User: Which surface does this minibinder cover on its target, the type 4 pilus major pilin from Vibrio?

Target: MKKIVITALAIGVSIATNFSSANVVGTAKRGYETYLTAQSIIEEPRKIVALKISIDSLYQGEANYDGLSNELLINAGKISKDTDPRELEVSTFDIGDDVDAGYRIKLTNVREDTCKQFVRQLHETKFIKRMDIYNSKMIMVDSCQKDSLPYKGNNTVIFSQEYSS

Starting binder: SSEEKEAEEILRKFISGLSGDLDEIAEDANNEELLEKLKQLVGFFEEILEAGLSNEEIRKAAKKMIESLKEIIAKAQ

Co-folded model of the target and the binder:
């Protein structure tokens, strides 16, 4: 009788140890998600800042953004040649009769936390004049959309810049 | 166990990515939001070590990461 009670108490301690092992997986997942949030603070906004500065520098003194594309930026060494155009695309647009008078930086699969950092660090600071957000159905929305999967974003973000002398 | 193997896989990816970002993290550690996340990361690694993960390679890497992050946090404050 007493030995059975002591054995049950030892089993209870072992059960608590097993819960600690299960907690390791959950803690590792939460830690990795915290790291991805930290990465969104430092990496993603810095990439967009560097890209905008590179484009504006390349076209300083030009009349418009003629020829601006991912290929031009790759050839100029401003973005990696491994850049996937389905995830990051730079293009031009016309303003009325003014051909190539603006450019867009389009990002797809953007996480909610990254999207919020773009708003905070790039749009609210007025570093980039125009930022448009689209949901997974490509409908324009007024706020960053929640992710439906861990590690994959549902936002498409388009930054637009008009030529200014 | 299969749960330990899953945790090890996540931790390898986690530590590898974080190690590659340490210099950029150190440059931006004056950002208050980033600094708060770094403190949370230290807590997660400490919790993992206390939970008794048996893989010695990963335990060593986690301890080294805690030291690196604490140094960055201390310099930023």
């Amino acid at each position: 009788m007493k030995k059975i009670v002591i054995t049950a108490l030892a089993i209870g301690v072992s059960i608590a140890t097993n819960f600690s092992s299960a907690n390791v997986v959950g803690t590792a997942k939460r830690g990795y998600e915290t790291y991805l949030t930290a990465q969104s603070i430092i990496e993603e906004p810095r990439k967009i800042v560097a890209l905008k500065i590179s484009i504006d520098s390349l076209y300083q003194g030009e009349a418009n953004y003629d020829g601006l594309s991912n290929e031009l930026l790759i050839n100029a060494g401003k973005i990696s040649k491994d850049t996937d155009p389905r995830e990051l695309e730079v293009s031009t647009f016309d303003i009325g009769d003014d051909v190539d008078a603006g450019y867009r930086i389009k990002l797809t699969n953007v996480r909610e936390d990254t999207c919020k950092q773009f708003v905070r660090q790039l749009h609210e600071t007025k570093f980039i004049k125009r930022m448009d957000i689209y949901n997974s159905k490509m409908i324009m929305v007024d706020s960053c959309q929640k992710d439906s999967l861990p590690y994959k974003g549902n936002n498409t973000v388009i930054f637009s810049q008009e030529y200014s002398s | 166990s299969s749960e330990e193997k899953e945790a090890e896989e996540i931790l390898r990816k986690f530590i590898s990515g974080l190690s590659g970002d340490l210099d950029e993290i150190a440059e931006d550690a004056n950002n208050e939001e980033l600094l708060e996340k770094l403190k949370q990361l230290v807590g997660f690694f400490e919790e993992i070590l206390e939970a008794g993960l048996s893989n010695e390679e990963i335990r060593k890497a986690a301890k080294k990461m805690i030291e690196s992050l604490k140094e960055i946090i201390a310099k930023a404050q």

Model: It covers a helical face running roughly from the target's Val24 to Arg46, with Tyr35 near the middle. The binder's first two helices lie against it, offering mostly nonpolar side chains flanked by charged ones. Every structure and binding outcome here is computed, and none is measured.

User: Each mutant alters the binder's baseline, the best design so far. Does aspartate in place of Glu33 strengthen or weaken the complex?

Model: It strengthens the predicted complex greatly and becomes the baseline. Glu33, on helix 2, rests against the target's Ile41. Aspartate instead forms a hydrogen bond with the target's Gln117 and a salt bridge with Arg120, and the binder's Asn31 also bonds to Gln117. The shorter side chain seems to position its charge better for this polar patch.

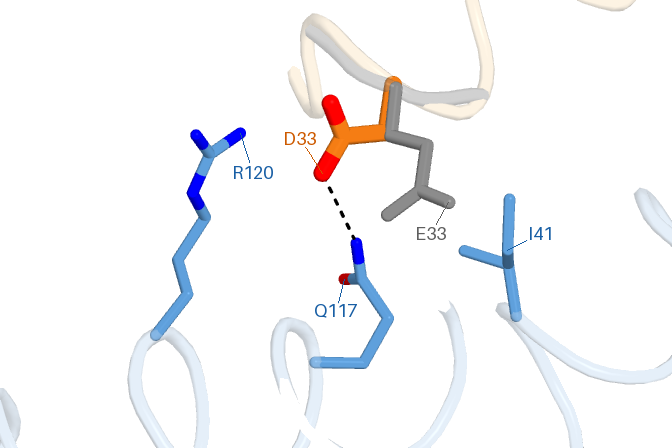
Aspartate (new, orange) in place of Glu33 (old, gray), with the target's Ile41, Gln117 and Arg120 (blue). Only one of the repeated predictions is pictured each time, with dashes for its possible hydrogen bonds; the discussion ignores those that don't recur across predictions.

User: Would phenylalanine in place of Leu18 be worth keeping?

Model: No, predicted binding falls sharply. Both side chains meet the target's Tyr35 from helix 1, but the binder's Asp21 stops packing against that ring. A larger, stiffer neighbor may fit poorly there.

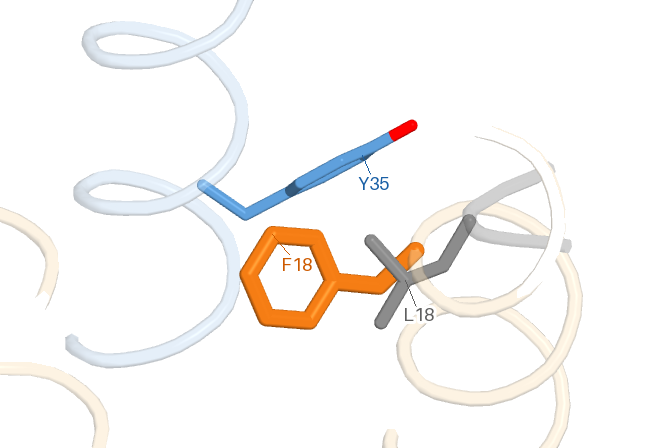
Phenylalanine in place of Leu18, beside the target's Tyr35.

User: How does alanine in place of Leu34 rank?

Model: Far below the baseline in the predictions. Leu34, on helix 2, covers the target's Ala38 and Ile42, and a methyl group probably cannot fill that nonpolar space. The mutant's placement is too uncertain for its contacts to be read.

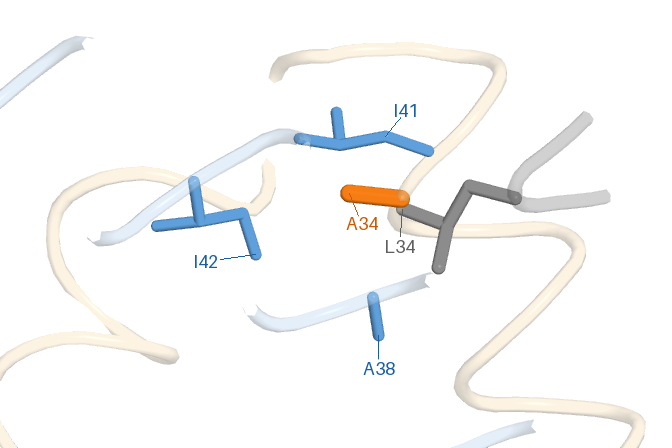
Alanine in place of Leu34, with the target's Ala38, Ile41 and Ile42.

User: Imagine threonine in place of Leu41 and tyrosine in place of Phe44. How would affinity compare?

Model: Predicted affinity is higher, and both carry forward. Leu41 touches the target's Thr34 and Tyr35; threonine gives up Thr34 but adds a hydrogen bond to the Tyr35 backbone. Tyrosine keeps phenylalanine's contacts with the target's Thr27, Arg30 and Gly31, also losing Thr34. The new bond may help, but neither mutation can be credited alone.

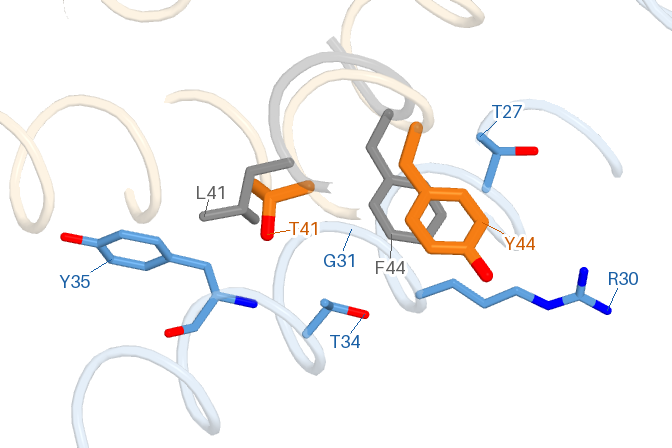
Threonine in place of Leu41 and tyrosine in place of Phe44, with the target's Thr27, Arg30, Gly31, Thr34 and Tyr35.

User: How would lysine in place of Glu24, with valine in place of Tyr44, change engagement?

Model: Modelled engagement is about the same, so the baseline stays. Glu24, on helix 1, pairs with the target's Arg46 but sits near the like-charged Glu43. Lysine forms a salt bridge with Glu43 and lies along Ile42 and Arg46, while valine loses the target's Arg30. The effects could cancel, or both could be small.

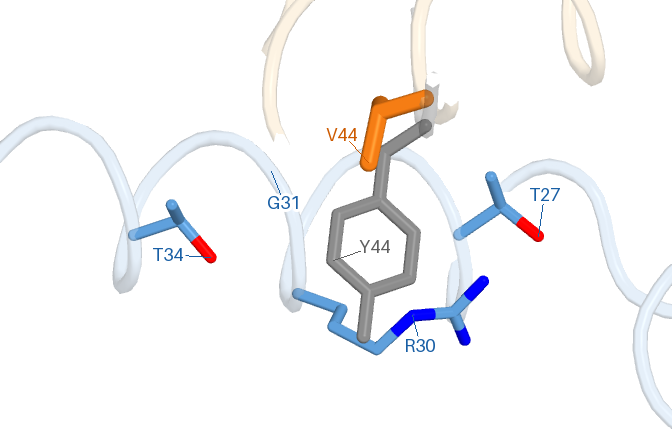
Valine in place of Tyr44, with the target's Thr27, Arg30, Gly31 and Thr34.

User: Do leucine in place of Ala7 and glutamate in place of Gln40 strengthen or weaken the complex?

Model: They weaken it in the prediction. Leucine meets the target's Val24 and Val25 just as alanine does, and position 40 only grazes the target's Thr34 either way. These contacts leave the decline unexplained.

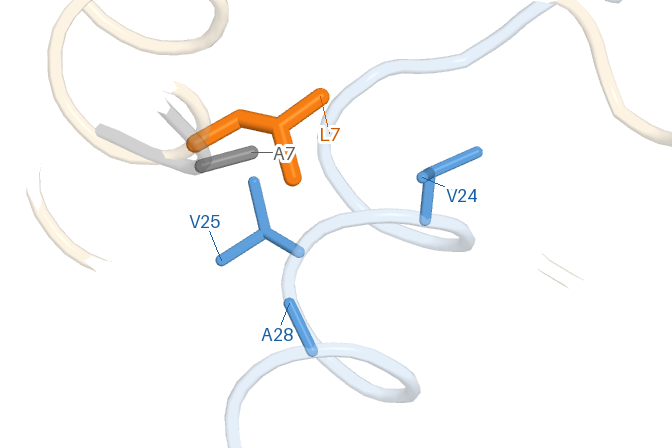
Leucine in place of Ala7, with the target's Val24, Val25 and Ala28.

User: Would tyrosine in place of Ile25 and serine in place of Glu27 be worth adopting?

Model: No, predicted binding declines. Tyrosine keeps isoleucine's contacts with the target's Tyr35 and Ile42, but short, neutral serine loses glutamate's salt bridge to Arg46. The binder's Thr41 also lets go of Tyr35. Either the missing charge or the added bulk could be responsible.

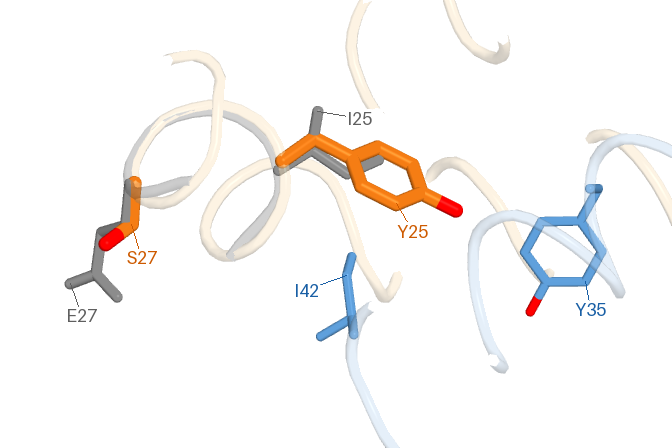
Tyrosine in place of Ile25 and serine in place of Glu27, with the target's Tyr35 and Ile42.

User: Where does a mutant with tryptophan in place of Leu18 and glutamine in place of Asp21 rank?

Model: Below the baseline, as computed. Tryptophan reaches the target's Ala38 as well as Tyr35. Glutamine removes a repulsion with the target's Glu43 and bonds to it, but gives up aspartate's hydrogen bonds to Tyr35 and Gln39. Those losses may matter, as may another large ring at position 18.

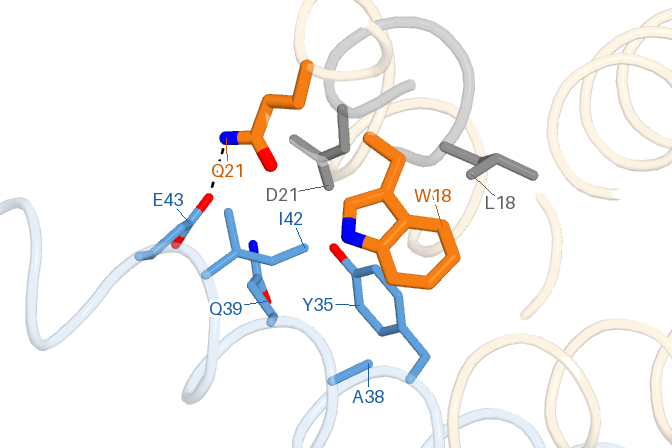
Tryptophan in place of Leu18 and glutamine in place of Asp21, with the target's Tyr35, Ala38, Gln39, Ile42 and Glu43.

User: Suppose the only differences are lysine in place of Glu24 and isoleucine in place of Thr41. How does affinity compare?

Model: It is predicted to be higher, and this becomes the baseline. Lysine again turns repulsion from the target's Glu43 into a salt bridge. Isoleucine loses threonine's hydrogen bond but packs against both Thr34 and Tyr35 of the target, so that bond appears dispensable. The two mutations share the credit here.

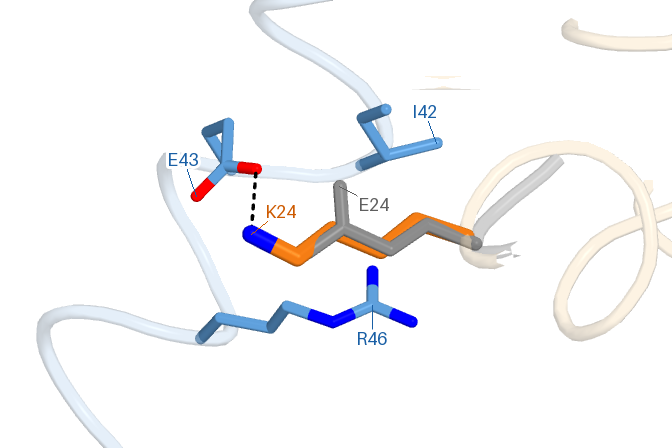
Lysine in place of Glu24, with the target's Ile42, Glu43 and Arg46.

User: How does valine in place of Tyr44 change engagement on its own?

Model: Predicted engagement hardly changes, and tyrosine stays. Valine keeps the target's Thr27 and Gly31 but loses Arg30, which pairs with the binder's Glu47 instead, perhaps compensating. This mutant differs from the earlier lysine and valine mutant only at position 41, yet matches a better baseline, which points to isoleucine as useful.

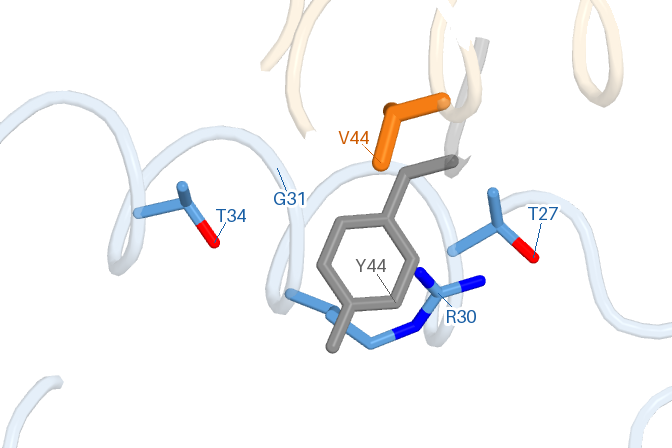
Valine in place of Tyr44, near the target's Thr27, Arg30, Gly31 and Thr34.

User: Does valine in place of Tyr44, together with glutamate in place of Lys64, strengthen or weaken the complex?

Model: Neither, by prediction, so the baseline holds. Valine behaves as before. Position 64, on helix 3, has no lasting contact with the target with either charge, which probably explains why the reversal matters so little.

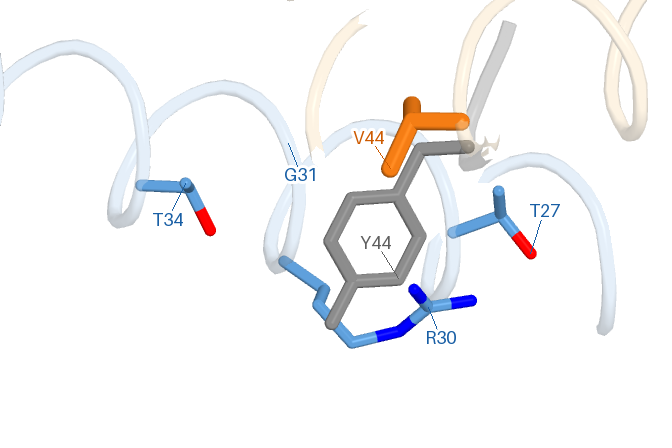
Valine in place of Tyr44, shown with the target's Thr27, Arg30, Gly31 and Thr34.

User: Would tyrosine in place of Glu3 and phenylalanine in place of Leu34 be worth keeping?

Model: No, computed binding drops. Tyrosine lies against the target's Ser21, Ala22 and Val25 but loses glutamate's hydrogen bond to the Ala22 backbone. Phenylalanine still covers the target's Ala38 and Ile42, while the binder's Gly17 and Asp21 lose their bonds to Tyr35 and Gln39, respectively. The ring may shift the fit, though either mutation could be to blame.

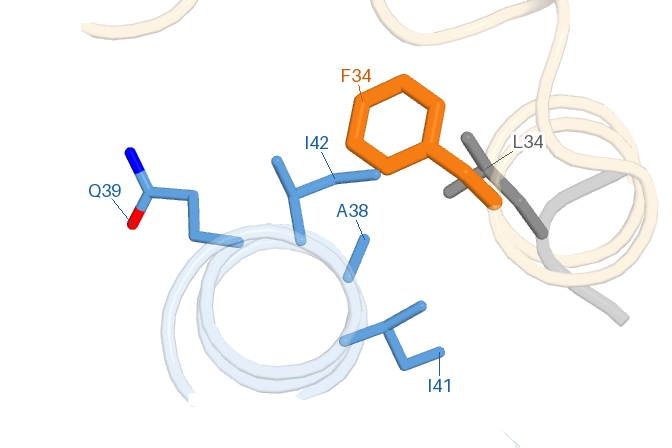
Phenylalanine in place of Leu34, with the target's Ala38, Gln39, Ile41 and Ile42.

User: How does leucine in place of Ala7 rank by itself?

Model: Level with the baseline in the predictions, so alanine stays. Both touch the target's Val24 and Val25, and the extra bulk finds no new partner. The earlier decline may therefore stem from glutamate at position 40 or from the pairing, although that baseline was different.

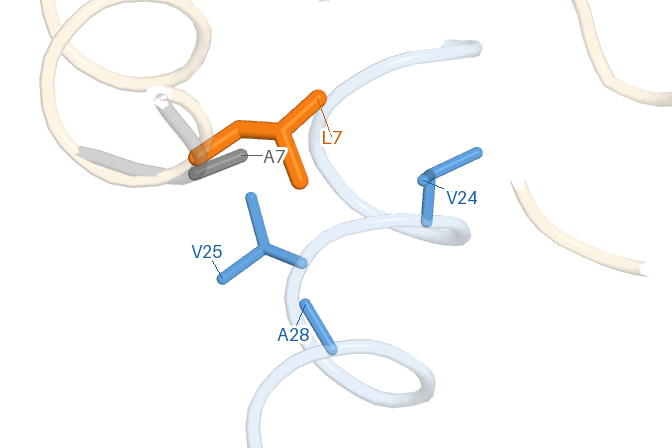
Leucine in place of Ala7, near the target's Val24, Val25 and Ala28.

User: Imagine alanine in place of both Glu6 and Lys24. What happens to affinity?

Model: Expected affinity is far lower. Glu6 loses its packing against the target's Val25 and its salt bridge to Lys29. Position 24 loses its bridge to the target's Glu43 and now only brushes Ile42 and Arg46. Both long, charged side chains plausibly contribute, in unknown shares.

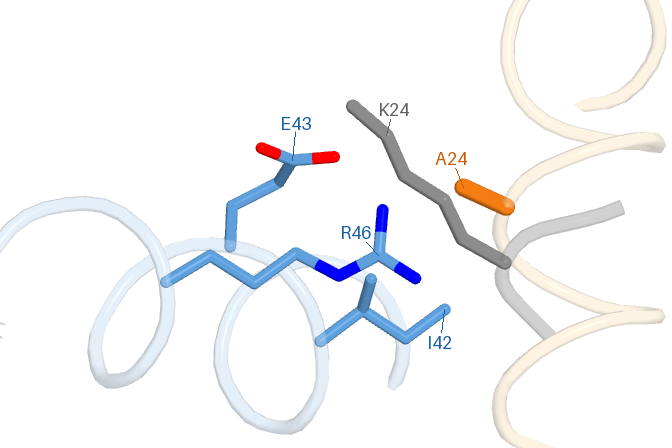
Alanine in place of Lys24, with the target's Ile42, Glu43 and Arg46.

User: How would glutamate in place of Asp21 and lysine in place of Glu32 affect engagement?

Model: They weaken modelled engagement. The longer acid keeps the bond to the target's Gln39 and the repulsion from Glu43, but loses Tyr35 and Ile42. Lysine gives up Glu32's salt bridge with the target's Arg120, a positive partner it cannot pair with. Either loss could explain the result.

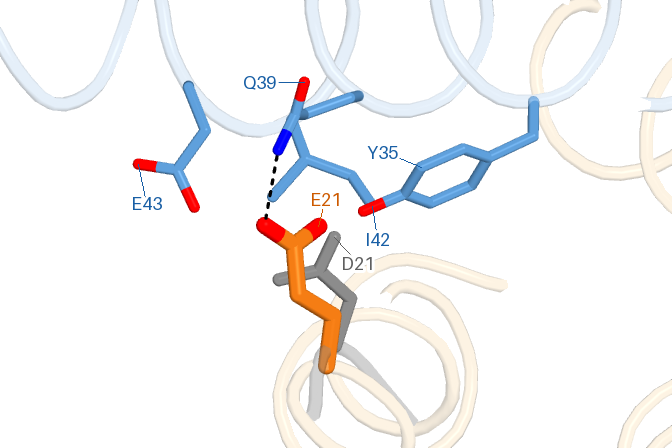
Glutamate in place of Asp21, with the target's Tyr35, Gln39, Ile42 and Glu43.

User: Does valine in place of Ile66 strengthen or weaken the complex?

Model: It is predicted to do neither and is not carried forward. Neither side chain holds a contact with the target from this spot on helix 3, so trimming one carbon probably matters little.

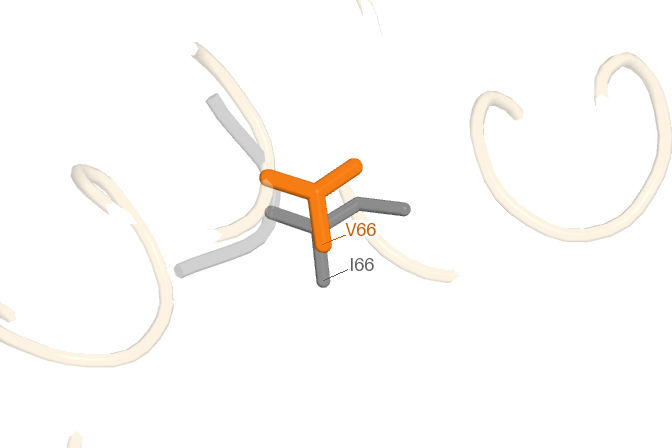
Valine in place of Ile66, with no target residue close enough to draw.

User: Would isoleucine in place of Leu53 be worth keeping?

Model: Not especially, since predicted binding barely moves. This loop position makes no consistent contact with the target before or after, and the two side chains are similar in size and chemistry.

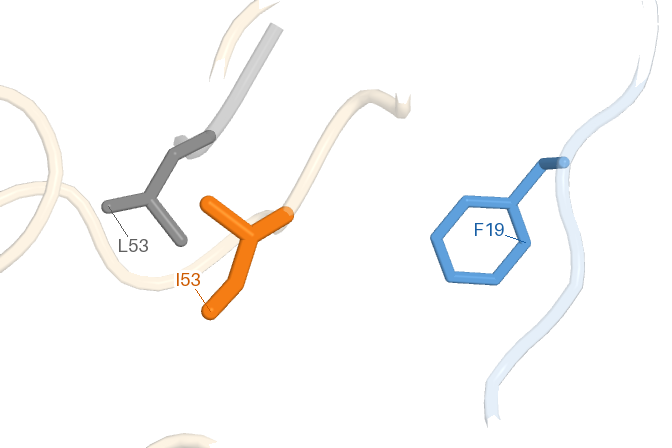
Isoleucine in place of Leu53, with the target's Phe19.

User: Which design comes out best overall?

Model: The one carrying Lys24, Asp33, Ile41 and Tyr44. Its predicted binding is far better than the starting binder's, and its interface is modelled with confidence.

Final binder: SSEEKEAEEILRKFISGLSGDLDKIAEDANNEDLLEKLKQIVGYFEEILEAGLSNEEIRKAAKKMIESLKEIIAKAQ

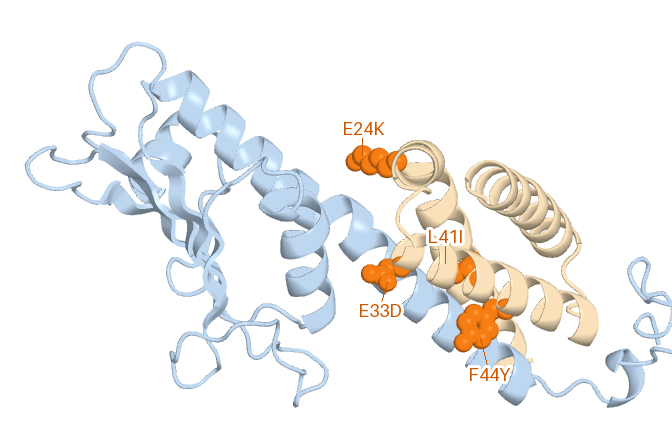
The whole final complex, with the target pale blue, the binder pale orange and side chains that differ from the start as orange spheres.

User: What does this target want from a binder?

Model: The predictions favor a well-fitted nonpolar center: the binder's Leu18 and Ile41 against the target's Tyr35, and Leu34 over Ala38 and Ile42. The binder's Ile10 and Phe14 also line the interface, though no mutant tests them.

Around that center, they favor matched polar partners, most clearly the binder's Asp33 at the target's Gln117 and Arg120. Evidence from paired mutations also supports keeping the binder's Glu6 at the target's Lys29, Asp21 at Tyr35 and Gln39, Lys24 at Glu43, Glu27 at Arg46 and Glu32 at Arg120.

They argue against aromatic rings at binder position 18, alanine or possibly phenylalanine at 34, and removing those salt bridges. Positions 7, 44, 53, 64 and 66 tolerate the substitutions tried, with no predicted gain.